# Interface mutations in a minibinder designed against TsaE

The target was TsaE from Alphaproteobacteria, a protein involved in making the tRNA modification threonylcarbamoyladenosine. The site comprised a largely nonpolar patch of strands, the neighbouring loops, and helices rich in acidic residues.

Target sequence: MTIRHGAGPGSRLCRAPETGGTGAPAPVVRLASEAETEAFAQRLAPVMAAGGMVLLDGDLGAGKTAFSRALIRALAGAAIEVPSPTFTLVQLYDLPDLPVVHADLYRIEDPDEIDELGLWEAAEDGLALIEWPDRAGGRLDPGALRLSITIAPDGARLVTLHPSGDWTARLGHLTSGNPAAPGSPPRTCS

Starting binder, 66 residues: PLSPREAFRLARREAFRLAQSGDPERARREFAALRARFRRLLPPEFLDHLTPSFYFWLKREQRRQR

The predicted pose of the binder on its target:
């Protein structure tokens, strides 16, 4: 087998690079209510407490900020205020034993501004939780956990988890009991 | 002339740099001067954000030095 370092589209060799993942399909969590979102955030909080960078994808109105609020409250162990960081780009939470930076990059004008927000510093010994990560122009951790939030036809939120690096192992027990996950492994492209 | 957004970006960047300098007493003095300099340039909501942000990063830096 030959590994190609192709730079452009149209490469004839389609090999997905090996990642920290097993090649299993990305787990999907269905959240039908605010209470289910809060319950899932409670399950995620111990995993997130080890820190790192978490990216929240989704269209406007998909529930990224509501999810972020639920998670920050779960990490805090209290119903603290979690204002939207839309205008300041960041809000900062000095939680017990876990510094948390919550960023919303929707209004960013210059990607160089990303380097000024302290997101990498936060992820080094705490948690950086980032909405609208594509606005960062490649300045974020490629090993981050990505959560994609979409709206099902019935209005429920579907959260797809895309782990990289050590996130795959950190999330493994959370996703093994997920009723939305397929019962048998699909074929994978590797 | 700087827009309020540009002024906030500069003030935040400098506050972040001061907080990470490793000398917390000097950082506090210089941050007080920074806040005074920007008091008339920033809307109150940005100024109100700047102070907790500085102390967040200062506290993180002090923890890392231990």
């Amino acid at each position: 087998m030959t590994i190609r370092h192709g730079a452009g589209p149209g490469s004839r060799l389609c090999r997905a690079p090996e990642t920290g993942g097993t090649g299993a399909p990305a787990p999907v969590v269905r959240l039908a209510s605010e209470a289910e979102t809060e319950a899932f955030a409670q399950r995620l909080a111990p995993v997130m407490a080890a820190g790192g960078m978490v990216l929240l994808d989704g269209d406007l109105g998909a529930g990224k900020t509501a999810f972020s609020r639920a998670l920050i409250r779960a990490l805090a162990g209290a119903a603290i205020e979690v204002p939207s960081p839309t205008f300041t780009l960041v809000q900062l939470y000095d939680l017990p034993d876990l510094p948390v930076v919550h960023a919303d990059l929707y209004r960013i004008e210059d990607p160089d501004e990303i380097d000024e927000l302290g997101l990498w510093e936060a992820a080094e010994d705490g948690l950086a939780l980032i909405e609208w990560p594509d606005r960062a122009g490649g300045r974020l951790d490629p090993g981050a956990l990505r959560l994609s939030i979409t709206i099902a036809p019935d209005g429920a939120r579907l959260v797809t988890l895309h782990p990289s690096g050590d996130w795959t192992a950190r999330l493994g027990h959370l996703t093994s009991g997920n009723p939305a996950a397929p019962g048998s492994p699909p074929r994978t492209c590797s | 002339p700087l827009s309020p957004r540009e002024a906030f970006r500069l003030a935040r960047r400098e506050a972040f740099r001061l907080a990470q300098s490793g000398d917390p007493e000097r950082a506090r003095r210089e941050f007080a001067a920074l806040r005074a300099r920007f008091r008339r340039l920033l809307p109150p909501e940005f100024l109100d954000h700047l102070t907790p942000s500085f102390y967040f990063w200062l506290k993180r830096e002090q923890r890392r030095q231990r």

All structures and binding outcomes reported here were predicted by computation, not measured.

The starting binder met the target with two helices. From helix 1, R5, R9, R12 and R13 formed salt bridges with an acidic stretch of the target made up of E109, D110, E113 and E116. From helix 3, F56 and W57 lay against the strands around target L92. Each mutant was made from, and compared with, the best design so far, called the parent.

## S to I at position 53 and L to F at position 58

Both mutations lay in helix 3, where S53 only grazed target L92 and L58 had no lasting contact with the target. By the model, the double mutant was far more likely to bind, and it became the parent.

I53 packed against target L92, while F58 still made no consistent contact. Binder R9, R12 and F56 also gained packing against target D110, L117 and V100, respectively. Better nonpolar coverage of the leucine is a plausible explanation, but neither mutation was tested alone.

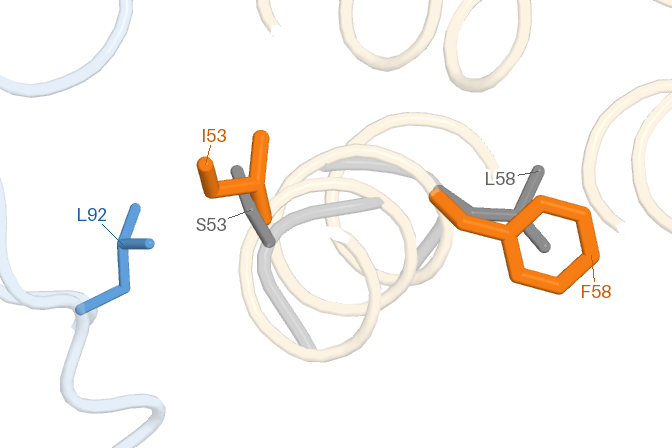
S to I at position 53 and L to F at position 58, with old side chains in gray, new ones in orange and target L92 in blue. Here and below, any dashes link polar atoms that lie close in one sampled model; the text goes by what most predictions agree on, which may be fewer bonds.

## F to W at position 46

In helix 3 of the parent, F46 rested against target loop residues F87 and T88. Tryptophan here made binding less likely in the model, and the parent was retained.

W46 kept the contact with target F87 but not T88, and binder H49 lost its hydrogen bond to the backbone of target V90. The larger ring may have fitted the loop poorly and displaced the next helical turn.

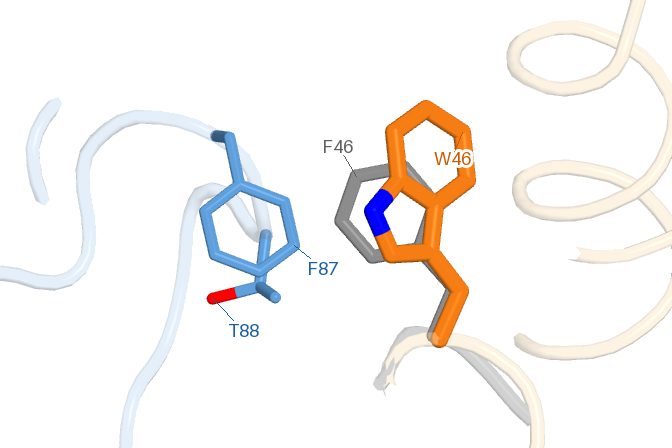
F to W at position 46, with target F87 and T88.

## P to Q at position 52

Binder P52, within helix 3, made only marginal contact with target L92. The model rated the glutamine mutant more likely to bind, and the mutation was carried forward.

Q52 was just as peripheral, and binder F46 lost its packing against target T88, so the contacts did not explain the gain. Proline lacks the backbone NH used in helical hydrogen bonding, and its removal may have steadied the helix.

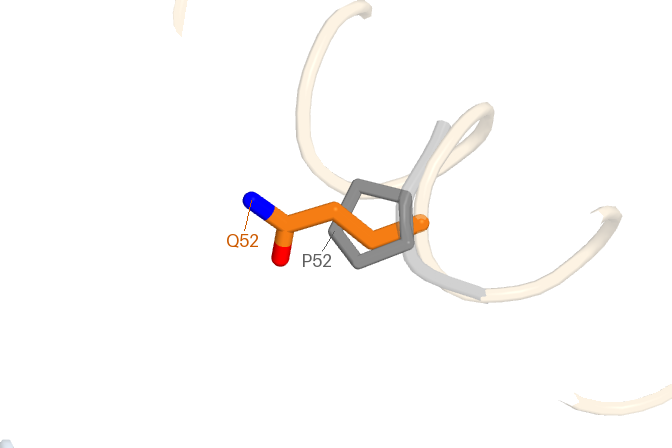
P to Q at position 52, with no target residue near enough to be drawn.

## Q to R at position 52

The newly introduced Q52, which only brushed target L92, was replaced with arginine. This mutant was about as likely to bind as the parent, by the model, and glutamine stayed.

R52 made the same glancing contact and formed no salt bridge. Both residues suit a helix, and a positive charge apparently added little without an acidic partner.

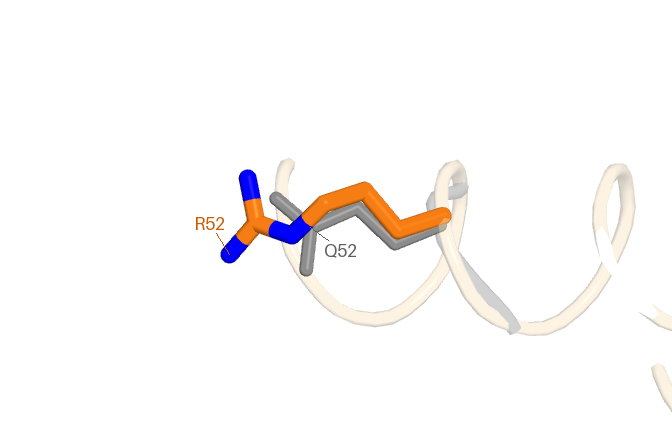
Q to R at position 52, with no target residue within drawing distance.

## R to N at position 9 and H to M at position 49

In helix 1, R9 lay against target D110, E113 and E116, forming salt bridges with D110 and E116. In helix 3, H49 touched target T88 and Q91 and hydrogen-bonded to the backbone of V90. With both replaced, the design was predicted to be far less likely to bind and was set aside.

N9 only skimmed target L89, and M49 retained just the packing against T88. Binder R12 also lost its salt bridge to target E113. Polar interactions had thus been removed from both helices, and this mutant could not show which loss mattered more.

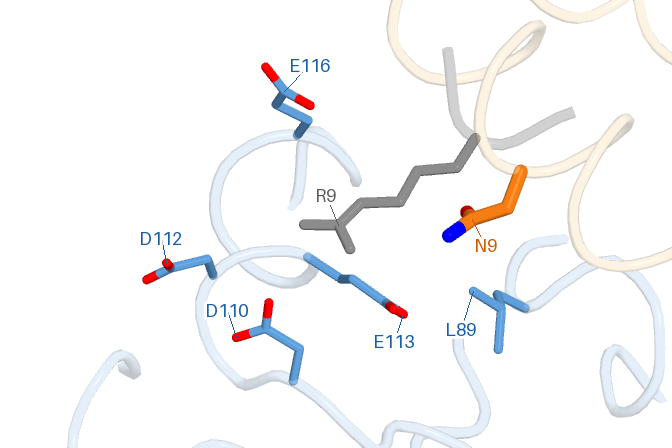
R to N at position 9, with target L89, D110, D112, E113 and E116.

## H to N at position 49

Binder H49, with its contacts to target T88, Q91 and the V90 backbone, was next changed alone, to asparagine. The result was more likely to bind, according to the model, and became the new parent.

N49 gave up target Q91 but preserved the T88 contact and the backbone hydrogen bond. Binder F46 regained target T88 and binder I53 reached target V90, although binder W57 lost target V101. The smaller polar side chain may have let this part of the helix sit closer while keeping its anchor.

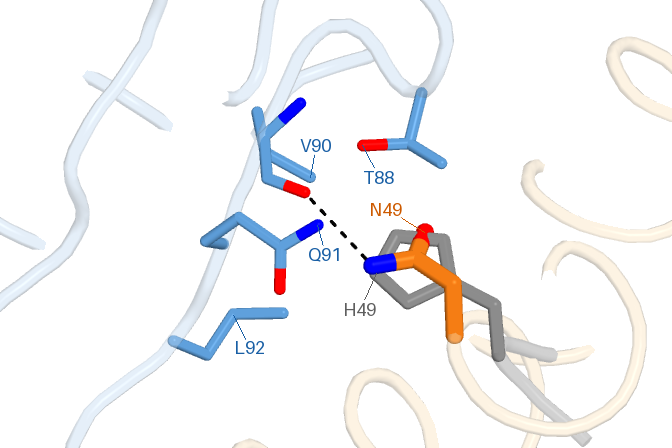
H to N at position 49, with target T88, V90, Q91 and L92.

## Q to P at position 52

Binder Q52, now in faint contact with target Q91 and L92, was returned to the original proline. By the model, the reversion left the design far less likely to bind, so Q52 was kept.

P52 itself hardly met target L92, but binder N49 lost its hydrogen bond to target V90, and binder I53 lost its packing there. This was consistent with proline distorting the helix between them. The penalty exceeded the earlier gain from removing proline, perhaps because the shorter N49 depended more on exact helix geometry.

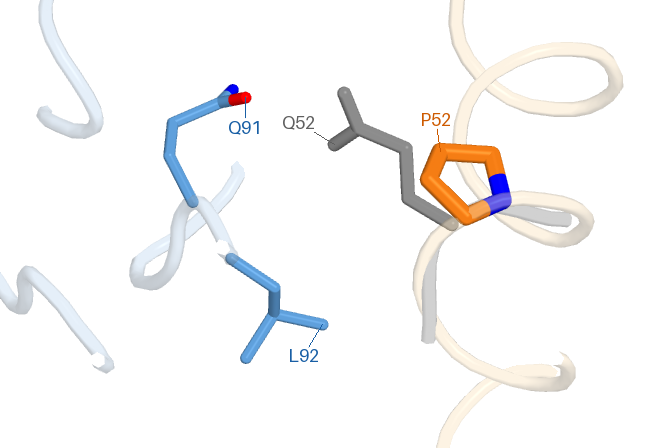
Q to P at position 52, with target Q91 and L92.

## W to N at position 57

W57 in helix 3 spanned target L92 on the strand and G118, E121 and A122 beside it. The asparagine mutant was less likely to bind in the model and was not kept.

N57 made only slight contact with target L92. A small polar side chain probably could not cover the surface that the broad indole ring had buried.

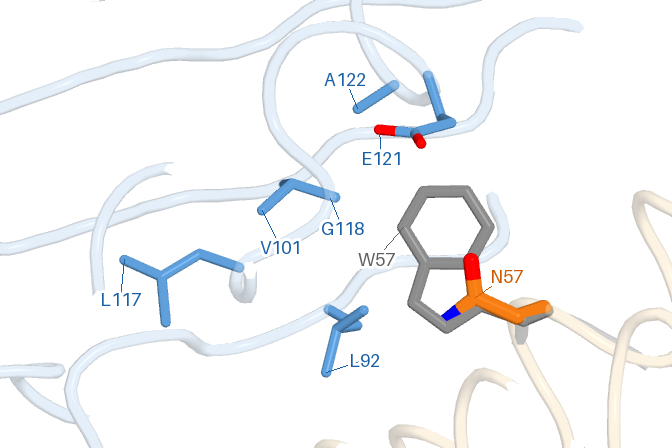
W to N at position 57, with target L92, V101, L117, G118, E121 and A122.

## R to I at position 60

Further along helix 3, R60 lay against target E121 and D125 and formed salt bridges with E124 and D125. Isoleucine left the modelled likelihood of binding essentially unchanged, and the parent kept its arginine.

I60 packed against target P99 and D125, while binder R64 took up a salt bridge with target D125. The new packing and the substitute ion pair may have offset what was lost.

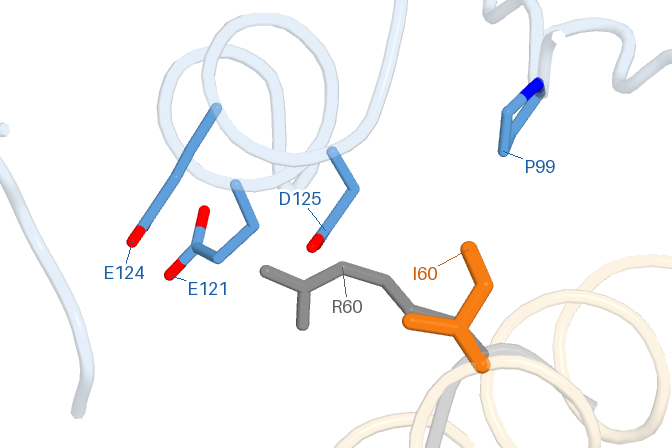
R to I at position 60, with target P99, E121, E124 and D125.

## R to Y at position 9 and Q to I at position 52

In the parent, R9 paired with target D110 and E116 and leaned on E113, whereas Q52 scarcely reached target Q91 and L92. The model found the double mutant far less likely to bind, and neither mutation was adopted.

The binder could not be placed reliably on the target, so no new contacts could be assigned. Loss of the arginine's charge and the lower helix propensity of isoleucine were both possible causes.

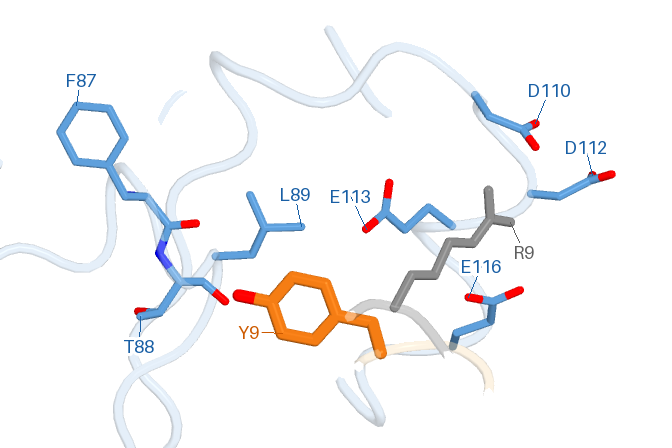
R to Y at position 9, with the mutant superimposed on the parent's pose beside target F87, T88, L89, D110, D112, E113 and E116.

## R to N at position 9

Asparagine was then tested as a single replacement for binder R9, the salt-bridge partner of target D110 and E116. Binding was less likely, by the model, and the parent stood.

N9 had no persistent contact with the target, and binder R5 and R12 both lost their salt bridges to target E113. R9 therefore appeared to support a wider charged network. The decline was smaller than when M49 accompanied N9, suggesting that methionine had added to that loss, although the parents differed.

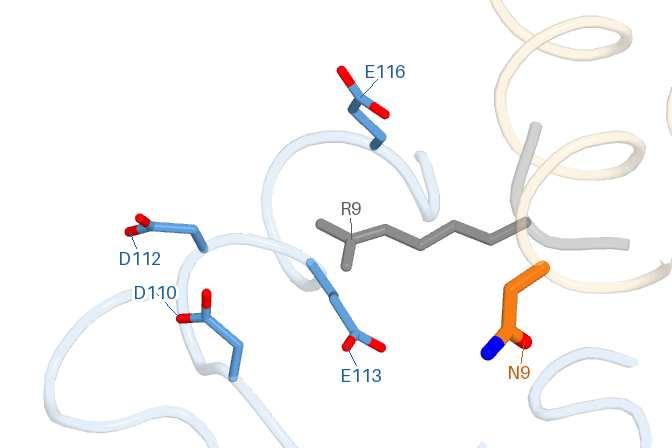
R to N at position 9, with target D110, D112, E113 and E116.

## F to R at position 56

F56 in helix 3 sat on the target strands, against L92, Y93, D94, P99, V100 and V101. With arginine in its place, the design was far less likely to bind in the model and was dropped.

R56 hydrogen-bonded to the backbone of target Y93 and V100 but packed only against L92 and P99. Binder R63 also lost its salt bridge to target D94. The new hydrogen bonds probably could not repay the lost aromatic packing and the cost of placing a charge on a mostly nonpolar patch.

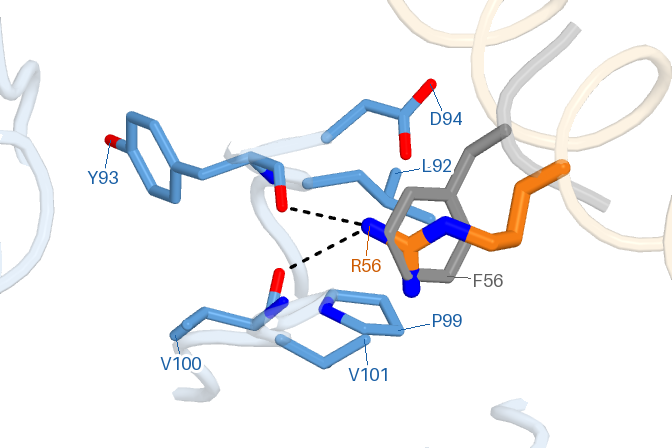
F to R at position 56, with target L92, Y93, D94, P99, V100 and V101.

## R to Y at position 9

Binder R9, set among target D110, E113 and E116, was changed to tyrosine with no accompanying mutation. The model judged this mutant far less likely to bind, and R9 remained.

Y9 lay against target E116 alone and formed no salt bridges. Binder R12 lost its pairing with target E113, and in helix 3, F46 and F56 lost target T88 and V100, respectively. Like asparagine, tyrosine removed the charge, and its rigid bulk may also have shifted the binder. This mutation was sufficient for a large decline, so the effect of I52 in the earlier pair remained unknown.

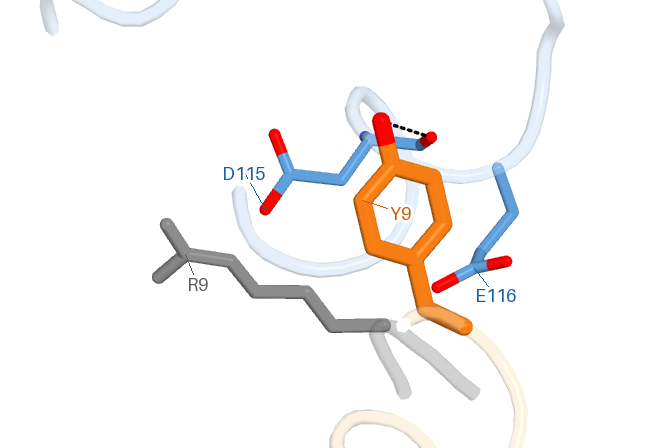
R to Y at position 9, with the parent superimposed on the mutant's pose beside target D115 and E116.

## R to Y at position 5

In this parent, R5 near the start of helix 1 formed a salt bridge with target E113 and a hydrogen bond to the backbone of target R107. Tyrosine lowered the predicted likelihood of binding and was not carried forward.

Y5 made only weak contact with target F87, L89 and E113. Binder R9 exchanged its salt bridge with target D110 for one with E113, which binder R12 no longer paired with. The ring apparently offered too little packing to replace the arginine's polar interactions.

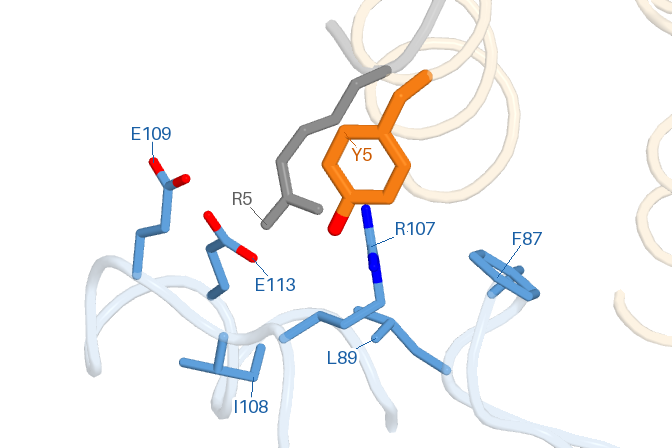
R to Y at position 5, with target F87, L89, R107, I108, E109 and E113.

## R to E at position 5

Glutamate reversed the charge of binder R5, which had linked target E113 and the R107 backbone. By the model, the mutant was less likely to bind, leaving the parent unchanged.

E5 formed a salt bridge with target R107, but neither it nor binder R12 paired with target E113. The new ion pair seemingly did not compensate for bringing a negative charge to an already acidic surface.

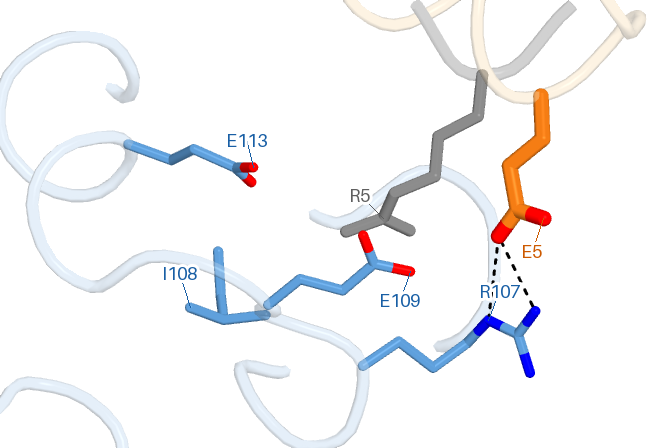
R to E at position 5, with target R107, I108, E109 and E113.

## R to Y at position 5 and R to N at position 9

Together, binder R5 and R9 tied helix 1 to target R107, D110, E113 and E116. Replacing both made the design far less likely to bind, according to the model, and the parent was kept.

No dependable binding pose emerged, so contacts could not be examined. The decline was greater than for either mutation alone, suggesting that each arginine had partly held the helix in place when the other was absent.

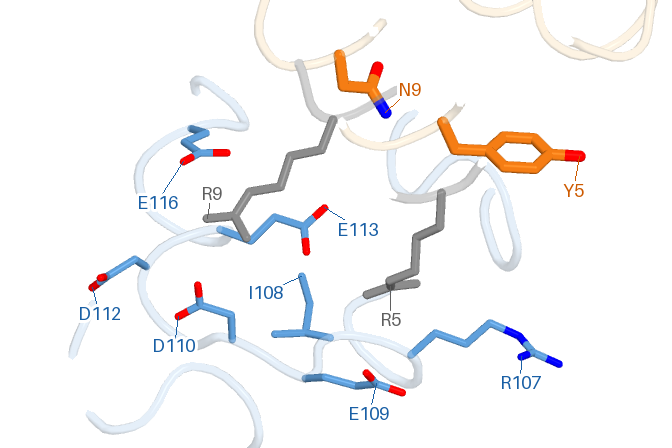
R to Y at position 5 and R to N at position 9, with the mutant superimposed on the parent's pose beside target R107, I108, E109, D110, D112, E113 and E116.

## The final design

The best design carried S to I at position 53, L to F at position 58, P to Q at position 52 and H to N at position 49, all in helix 3. By the model, it was far more likely to bind than the starting binder, and its interface was predicted with confidence.

Final sequence: PLSPREAFRLARREAFRLAQSGDPERARREFAALRARFRRLLPPEFLDNLTQIFYFWFKREQRRQR

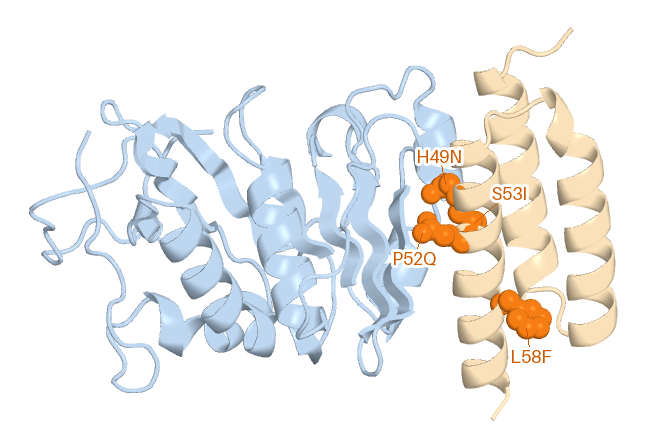
The final complex, with the target in pale blue, the binder in pale orange and side chains that differ from the start as orange spheres.

## What the predictions favored against TsaE

Opposite the acidic stretch of target D110, E113 and E116, the predictions favored long, positively charged side chains. Every replacement tried for binder R5 or R9 lowered predicted binding, and wherever a pose was available, binder R12 had also lost its salt bridge. Charge was not equally useful everywhere: binder position 60 tolerated isoleucine, and arginine at position 52 brought no gain.

Over the strands around target L92, the predictions favored large nonpolar side chains, with binder F56 on the sheet and W57 reaching toward the adjacent target helix. Binder I53 added to this packing, although its benefit was never separated from that of F58. Near target F87, T88 and V90, moderate size was preferred: phenylalanine over tryptophan at binder position 46, and asparagine over histidine at position 49, with the hydrogen bond to the target backbone preserved.

The changes to avoid, by the model, were neutral or acidic residues at binder positions 5 and 9, charged or small polar residues in place of the aromatics at 56 and 57, and proline at 52, a position that hardly touched the target yet appeared to influence how its neighbours did.